User: The target is a 2Fe-2S ferredoxin.

Target sequence: MPKIVILPHQDLCPDGAVLEANSGETILDAALRNGIEIEHACEKSCACTTCHCIVREGFDSLPESSEQEDDMLDKAWGLEPESRLSCQARVTDEDLVVEIPRYTINHAREH

Starting minibinder: QPPTKKIIKELIEKYAELYELAKKSKNGDEYKKKLAAVLKQIRQVIAARQANKGKKAKRRKRKKQ

Predicted starting complex, target first:
């Protein structure tokens, strides 16, 4: 089973976490099964950026992002070259190291 | 020539073992420093690889065209 190391995140896992994922499972689903409650405001429909993560190791092992994911990622706060939406990024057979941004889309501009 | 990927994989396995031991222990403070040390090693190896990639390839095309 591939492993996902979640780097320390002050709210979700202050000391970091390790998840055991099934091949084909999304990073988000693996995290949720393990009690790491990454935001997913659009219920995994690829219509928000609250599940944004940065894949520090194993990025090239993931199936390529779709145009829909890329369009949403372009709106993400703190976008990096190895950014993915955790609800879309499916684990293959390789281990990952994932960082979850402290800051996501700021909804203060809704009004 | 040992691939950096293999080193990181071994560090991830080490971290996972320590993480499970920490979960089984009710006194996790002892494992907290060990876990932090392994994470630091993982970050250091990843950072070194990134620096080497930067020297070899200055700029890559964005994924979108």

Expert: The structures and effects discussed here come from a computational model, so they are plausible predictions that have not been checked by measurement.

User: What does R62→S + K63→R do in the binder's C-terminal tail?

Expert: Predicted binding stays about the same. R62 only grazes the target's D74, and serine loses that touch. R63 forms a salt bridge with the target's D71, where lysine had no lasting partner. An exposed ion pair on a flexible tail may be worth little. The starting design remains the parent, on which the next mutations are made.

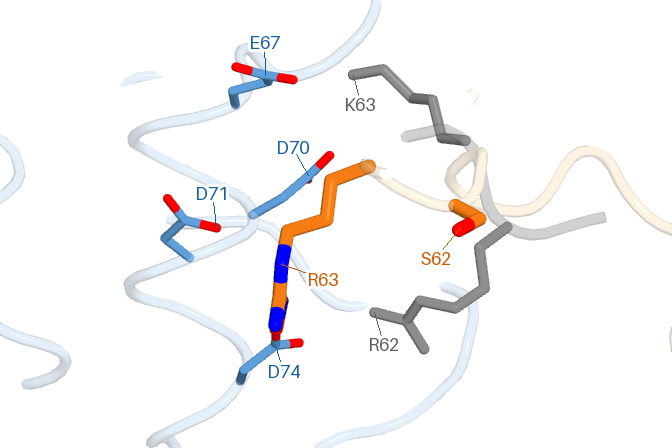
R62→S + K63→R near the target's D71 and D74, with the old binder overlaid on the new pose, old side chains in gray, new ones in orange and target residues in blue. These views use one predicted model apiece and draw its polar contacts as dashes; the text counts only contacts that most of the models share.

User: And R49→M + K63→R?

Expert: The model again predicts no real change, so the parent stays. On helix 2, R49 hydrogen-bonds to the backbone of the target's R56 and forms a salt bridge with its E57. Methionine can do neither and just brushes E57, which suggests those polar contacts are dispensable. This time R63 finds no stable partner.

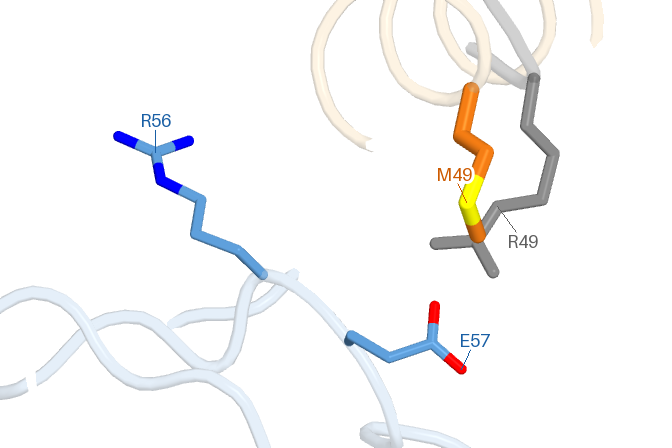
R49→M beside the target's R56 and E57.

User: How about Y19→V + Q50→W + K63→R?

Expert: This set is predicted to weaken binding and is dropped. Y19, on helix 1, lies against the target's strand residues A17 and V18, while the smaller valine reaches only V18. On helix 2, Q50 skims the target's R56 and E82, and tryptophan rests on E82. R63 remains unengaged. Elsewhere, the binder's Y15 picks up the target's A17, but its K5 loses a salt bridge to the target's E94. Reduced coverage of the strand could matter, as could a bulky ring against an acidic residue, but this round cannot separate them.

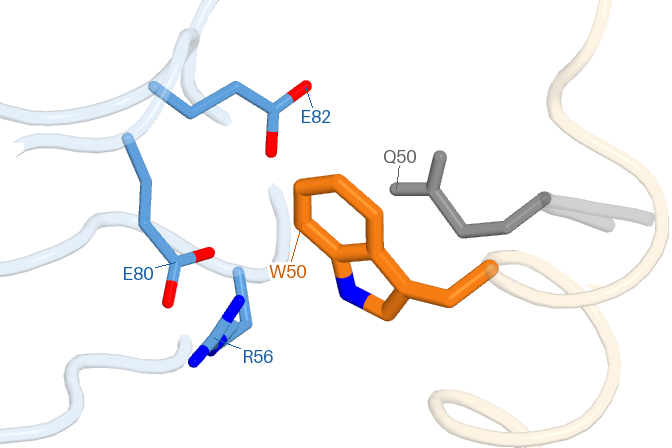
Q50→W with the target's R56, E80 and E82.

User: What happens with I8→M + Y15→F + K53→R?

Expert: Together they are predicted to strengthen binding, and this design becomes the parent. On helix 1, M8 sits against the target's E57, as isoleucine did. F15 keeps tyrosine's contacts with the target's V5 and V18 while giving up a hydrogen bond to the backbone of its D15. On helix 2, R53 forms a salt bridge with the target's E82, where lysine had no steady partner. The binder's I46 also loses touch with the target's V97. A purely nonpolar ring suits two valines, and arginine suits a carboxylate, but no single mutation can take the credit.

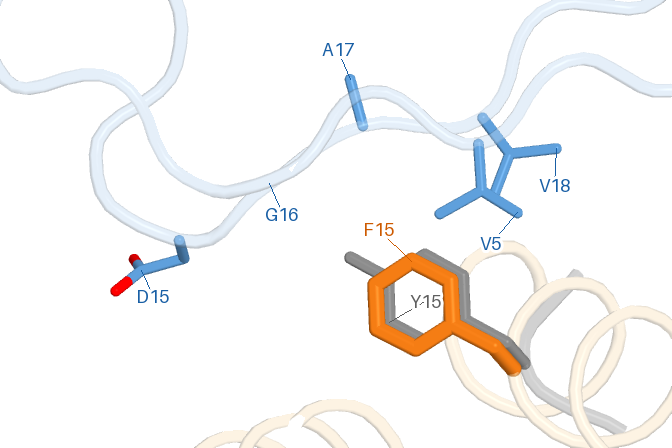
Y15→F among the target's V5, D15 and V18.

User: What about I12→K alone?

Expert: It is predicted to weaken binding sharply and is discarded. I12, on helix 1, nestles among the target's K3, V5, D95 and V97. Lysine keeps V5, D95 and V97, trades K3 for E57 and hydrogen-bonds to the D95 backbone. The binder's F15 gains the target's G16, while its I42 comes off the target's V97. The likely problem is a charge placed in a largely nonpolar site, where a new hydrogen bond cannot repay the cost of shedding water.

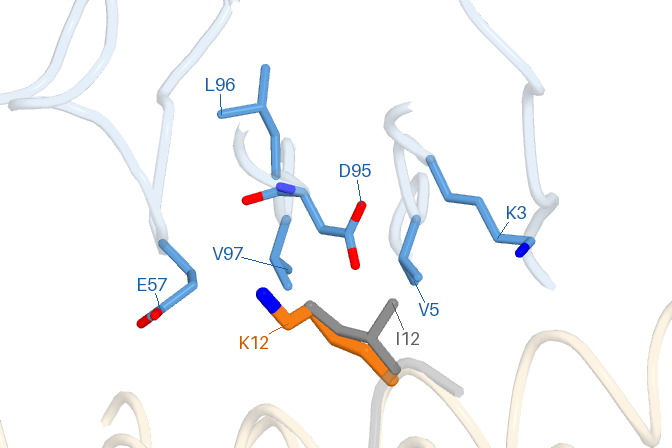
I12→K surrounded by the target's K3, V5, E57, D95 and V97.

User: How does Y19→E + L39→G + R43→W fare?

Expert: The prediction is weaker binding, so the parent is kept. E19 still touches the target's A17 and V18 and adds a hydrogen bond to the V18 backbone. On helix 2, glycine removes L39's contact with the target's P8, while W43 keeps arginine's contact with the target's L7 and adds E99. The binder's M8 and F15 gain the target's V97 and G16, respectively, but I12 loses the target's K3 and I42 loses its V97. Glycine may both leave a gap and loosen the helix, and glutamate offers less nonpolar surface than tyrosine. Either could contribute.

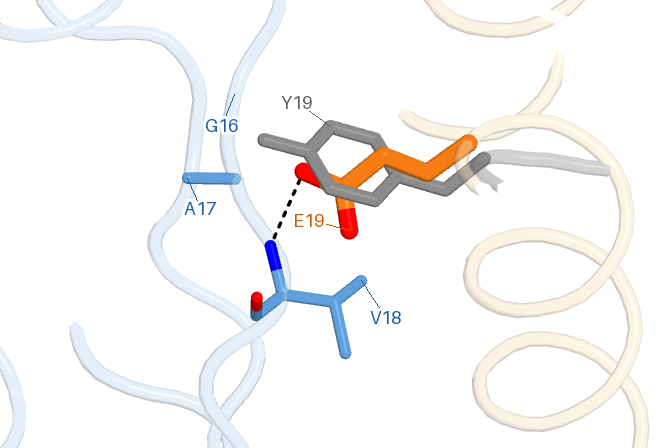
Y19→E next to the target's G16, A17 and V18.

User: Does I46→L + K64→H make a difference?

Expert: Hardly any is predicted, and neither mutation is kept. Leucine leans on the target's R56 from helix 2, just as isoleucine does. Tail position 64 has no lasting contact with either side chain. The binder's K58 newly touches the target's F59, with no evident benefit.

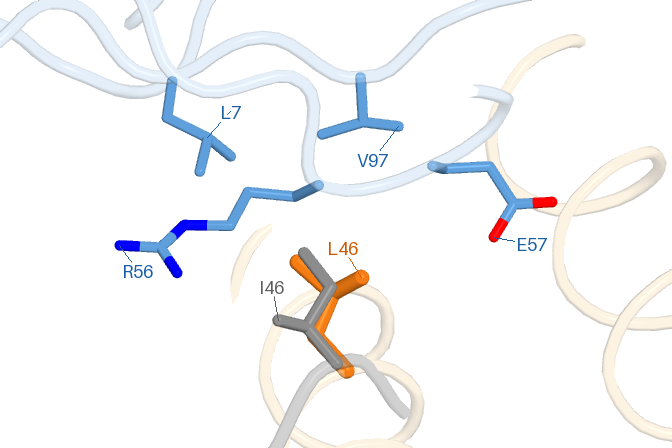
I46→L near the target's L7, R56, E57 and V97.

User: What does T4→L do on helix 1?

Expert: It leaves predicted binding essentially unchanged and is set aside. Neither threonine nor leucine engages the target, so the extra nonpolar surface has nothing to cover there. The binder's M8 does gain a contact with the target's V97.

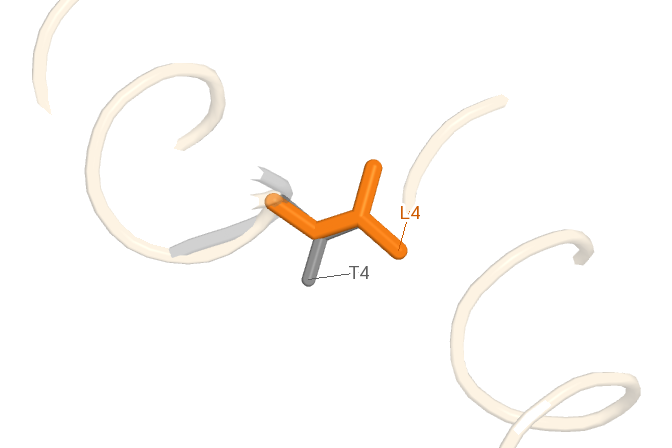
T4→L, with no target residue near enough to show.

User: And K24→A, at the other end of that helix?

Expert: Binding is expected to hold steady, and the parent stands. Neither side chain makes a stable contact with the target, which probably explains why the charge can go unmissed.

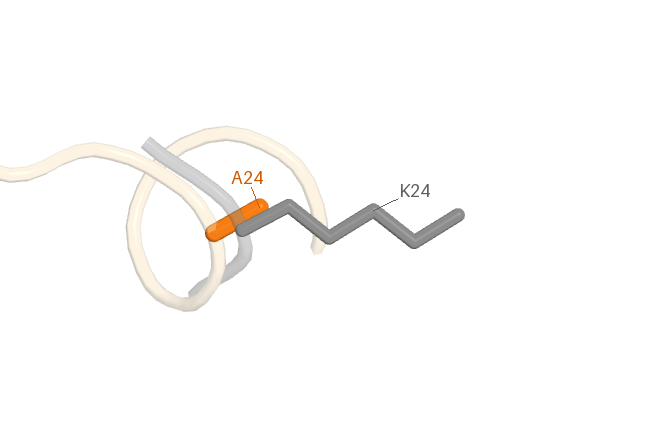
K24→A, with no target residue within drawing range.

User: What about I46→L by itself?

Expert: It is predicted to be neutral and is not carried forward. Both isomers rest against the target's R56, so the position seems indifferent to where the side chain branches. In the tail, the binder's R62 picks up a contact with the target's D70.

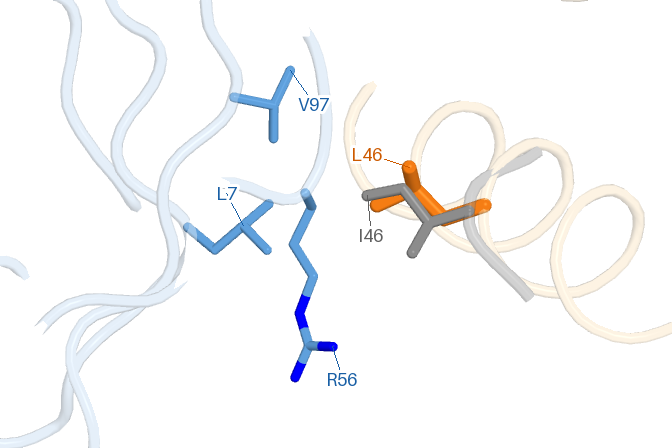
I46→L with the target's L7, R56 and V97.

User: How does R60→W turn out?

Expert: Predicted binding barely moves, so arginine stays. In the parent, this tail residue has no steady partner, whereas tryptophan lies against the target's P81. Aromatic rings often pair well with proline, but the binder also shifts its position on the target, and no net gain emerges.

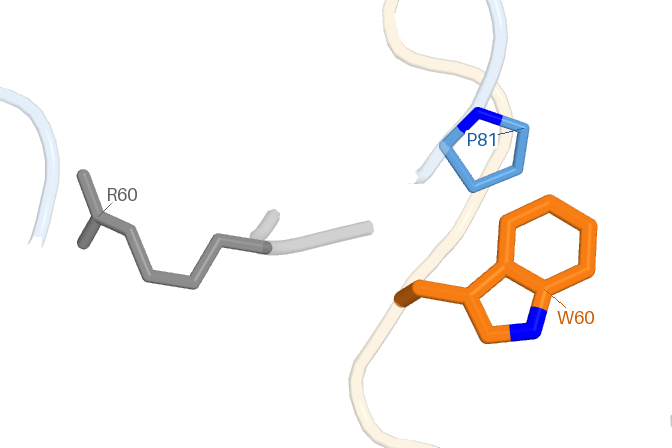
R60→W by the target's P81, with the old binder overlaid on the new pose.

User: What about Q1→S, at the binder's N-terminus?

Expert: This mutation is predicted to strengthen binding, and it joins the parent. Neither glutamine nor serine holds a contact with the target, so the interface offers no explanation.

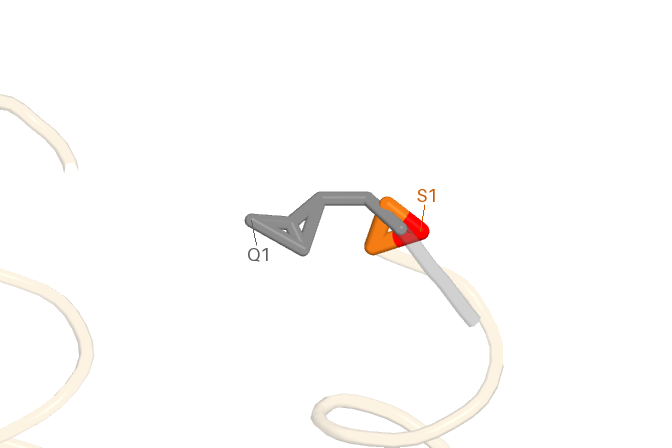
Q1→S, with no target residue close enough to appear.

User: What comes of M8→R + Y19→W?

Expert: The pair is predicted to weaken binding and is left behind. R8 loses methionine's contact with the target's E57, despite their opposite charges. W19 keeps the target's A17 and V18 and adds packing and a backbone hydrogen bond at G16. The binder's I7 now meets the target's E57 and V97, but I12 loses the target's K3 and V5, and the binder's K5 loses its salt bridge with E94. Helix 1 appears to sit differently, at the expense of I12's fit. Either mutation could be responsible.

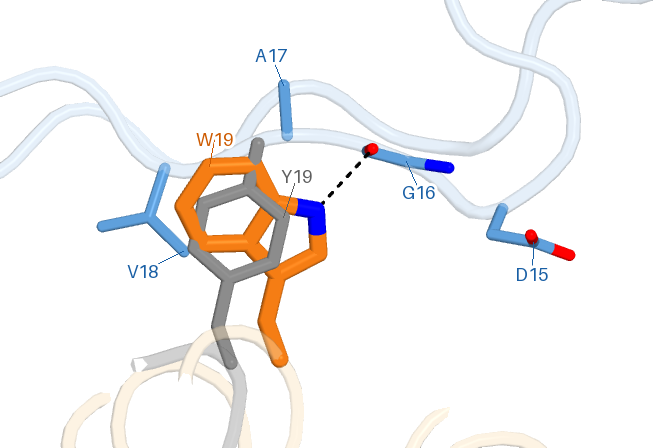
Y19→W alongside the target's G16, A17 and V18.

User: And Q65→H, at the tip of the tail?

Expert: No appreciable change in binding is predicted, so the parent carries on. Q65 touches and hydrogen-bonds to the target's E67, and histidine loses both interactions. A contact at a mobile chain end probably contributes little.

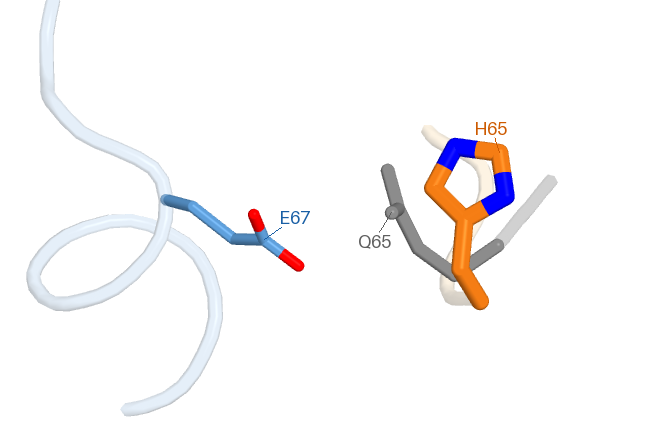
Q65→H near the target's E67.

User: What does G28→P + L35→M do on helix 2?

Expert: The combination is predicted to strengthen binding and becomes the new parent. Methionine reaches the target's loop residue D15, with which leucine had no steady contact, and the binder's F15 gains the neighboring G16 of the target. Position 28 stays off the interface, but proline often suits the start of a helix and may stiffen it. Better loop coverage and a firmer helix are both plausible, since neither mutation is tried alone.

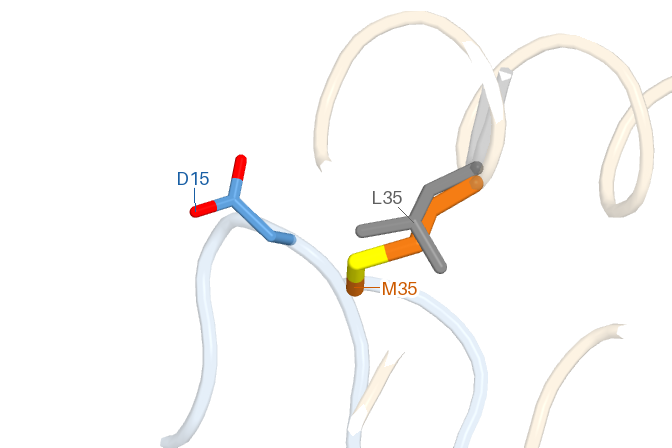
L35→M beside the target's D15.

User: How about R59→Q in the tail?

Expert: It comes out about level in predicted binding and is not adopted. Arginine just grazes the target's P81, and glutamine settles against it more fully. Like tryptophan at position 60, it touches this proline without an apparent reward.

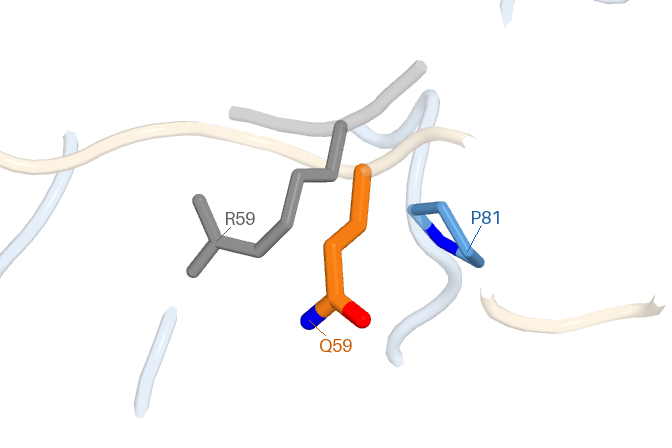
R59→Q next to the target's P81.

User: And R43→Q on helix 2?

Expert: The model predicts much the same binding, so the parent is retained. In this parent, R43 only brushes the target's P8, and glutamine brushes its L7 instead. Such marginal contact suggests there is little to lose here.

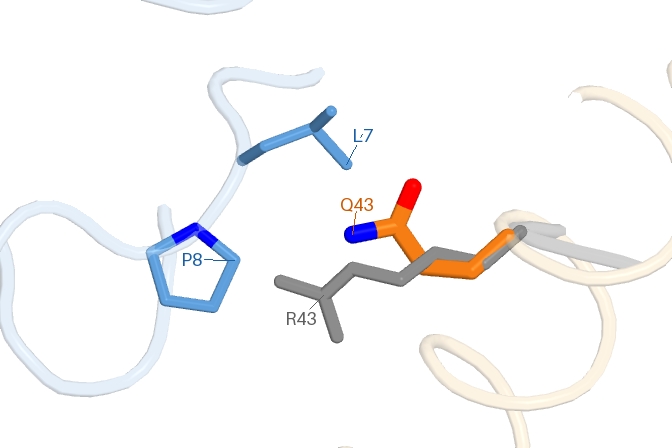
R43→Q near the target's L7 and P8.

User: Which design is best overall, and what does this target want from a binder?

Expert: The best is the parent from round 15, carrying Q1→S + I8→M + Y15→F + G28→P + L35→M + K53→R. It is predicted to bind much more strongly than the starting design, and the model is confident in its interface.

Final sequence: SPPTKKIMKELIEKFAELYELAKKSKNPDEYKKKMAAVLKQIRQVIAARQANRGKKAKRRKRKKQ

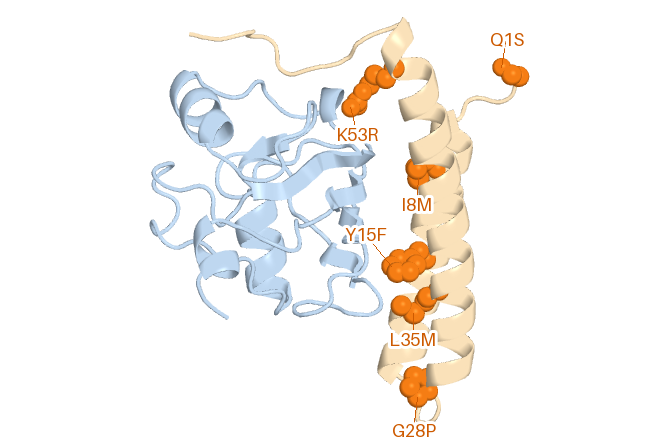
The final complex, with the target in pale blue, the binder in pale orange and side chains that differ from the start as orange spheres.

The predictions favor a nonpolar helix face over the target's strands, especially V5, V18 and V97. The clearest requirement is at binder position 12, where isoleucine fits and lysine is very costly. The binder's F15, A16 and Y19 extend that surface, and its I42 also covers the target's V97. Around this core, the binder's M8, M35, L39 and I46 rest on the target's E57, D15, P8 and R56, respectively. Leucine serves equally well at position 46.

At the rim, the favored design sets basic side chains against the target's acids, pairing binder K5 with E94, K9 with D95, K32 with D15, R49 with E57 and R53 with E82. Not all are essential, as R49 can be replaced with little predicted effect. The tail's K58, R60, K61 and R62 also form salt bridges in the final model, yet no round confined to the tail shifts predicted binding appreciably.

Above all, the predictions argue against putting a charge at position 12. More tentatively, they favor keeping tyrosine at 19 and avoiding arginine at 8, glycine at 39 and tryptophan at 43 or 50, though those mutations appear only in combinations. They give no reason to trade the fit of the nonpolar core for an extra hydrogen bond.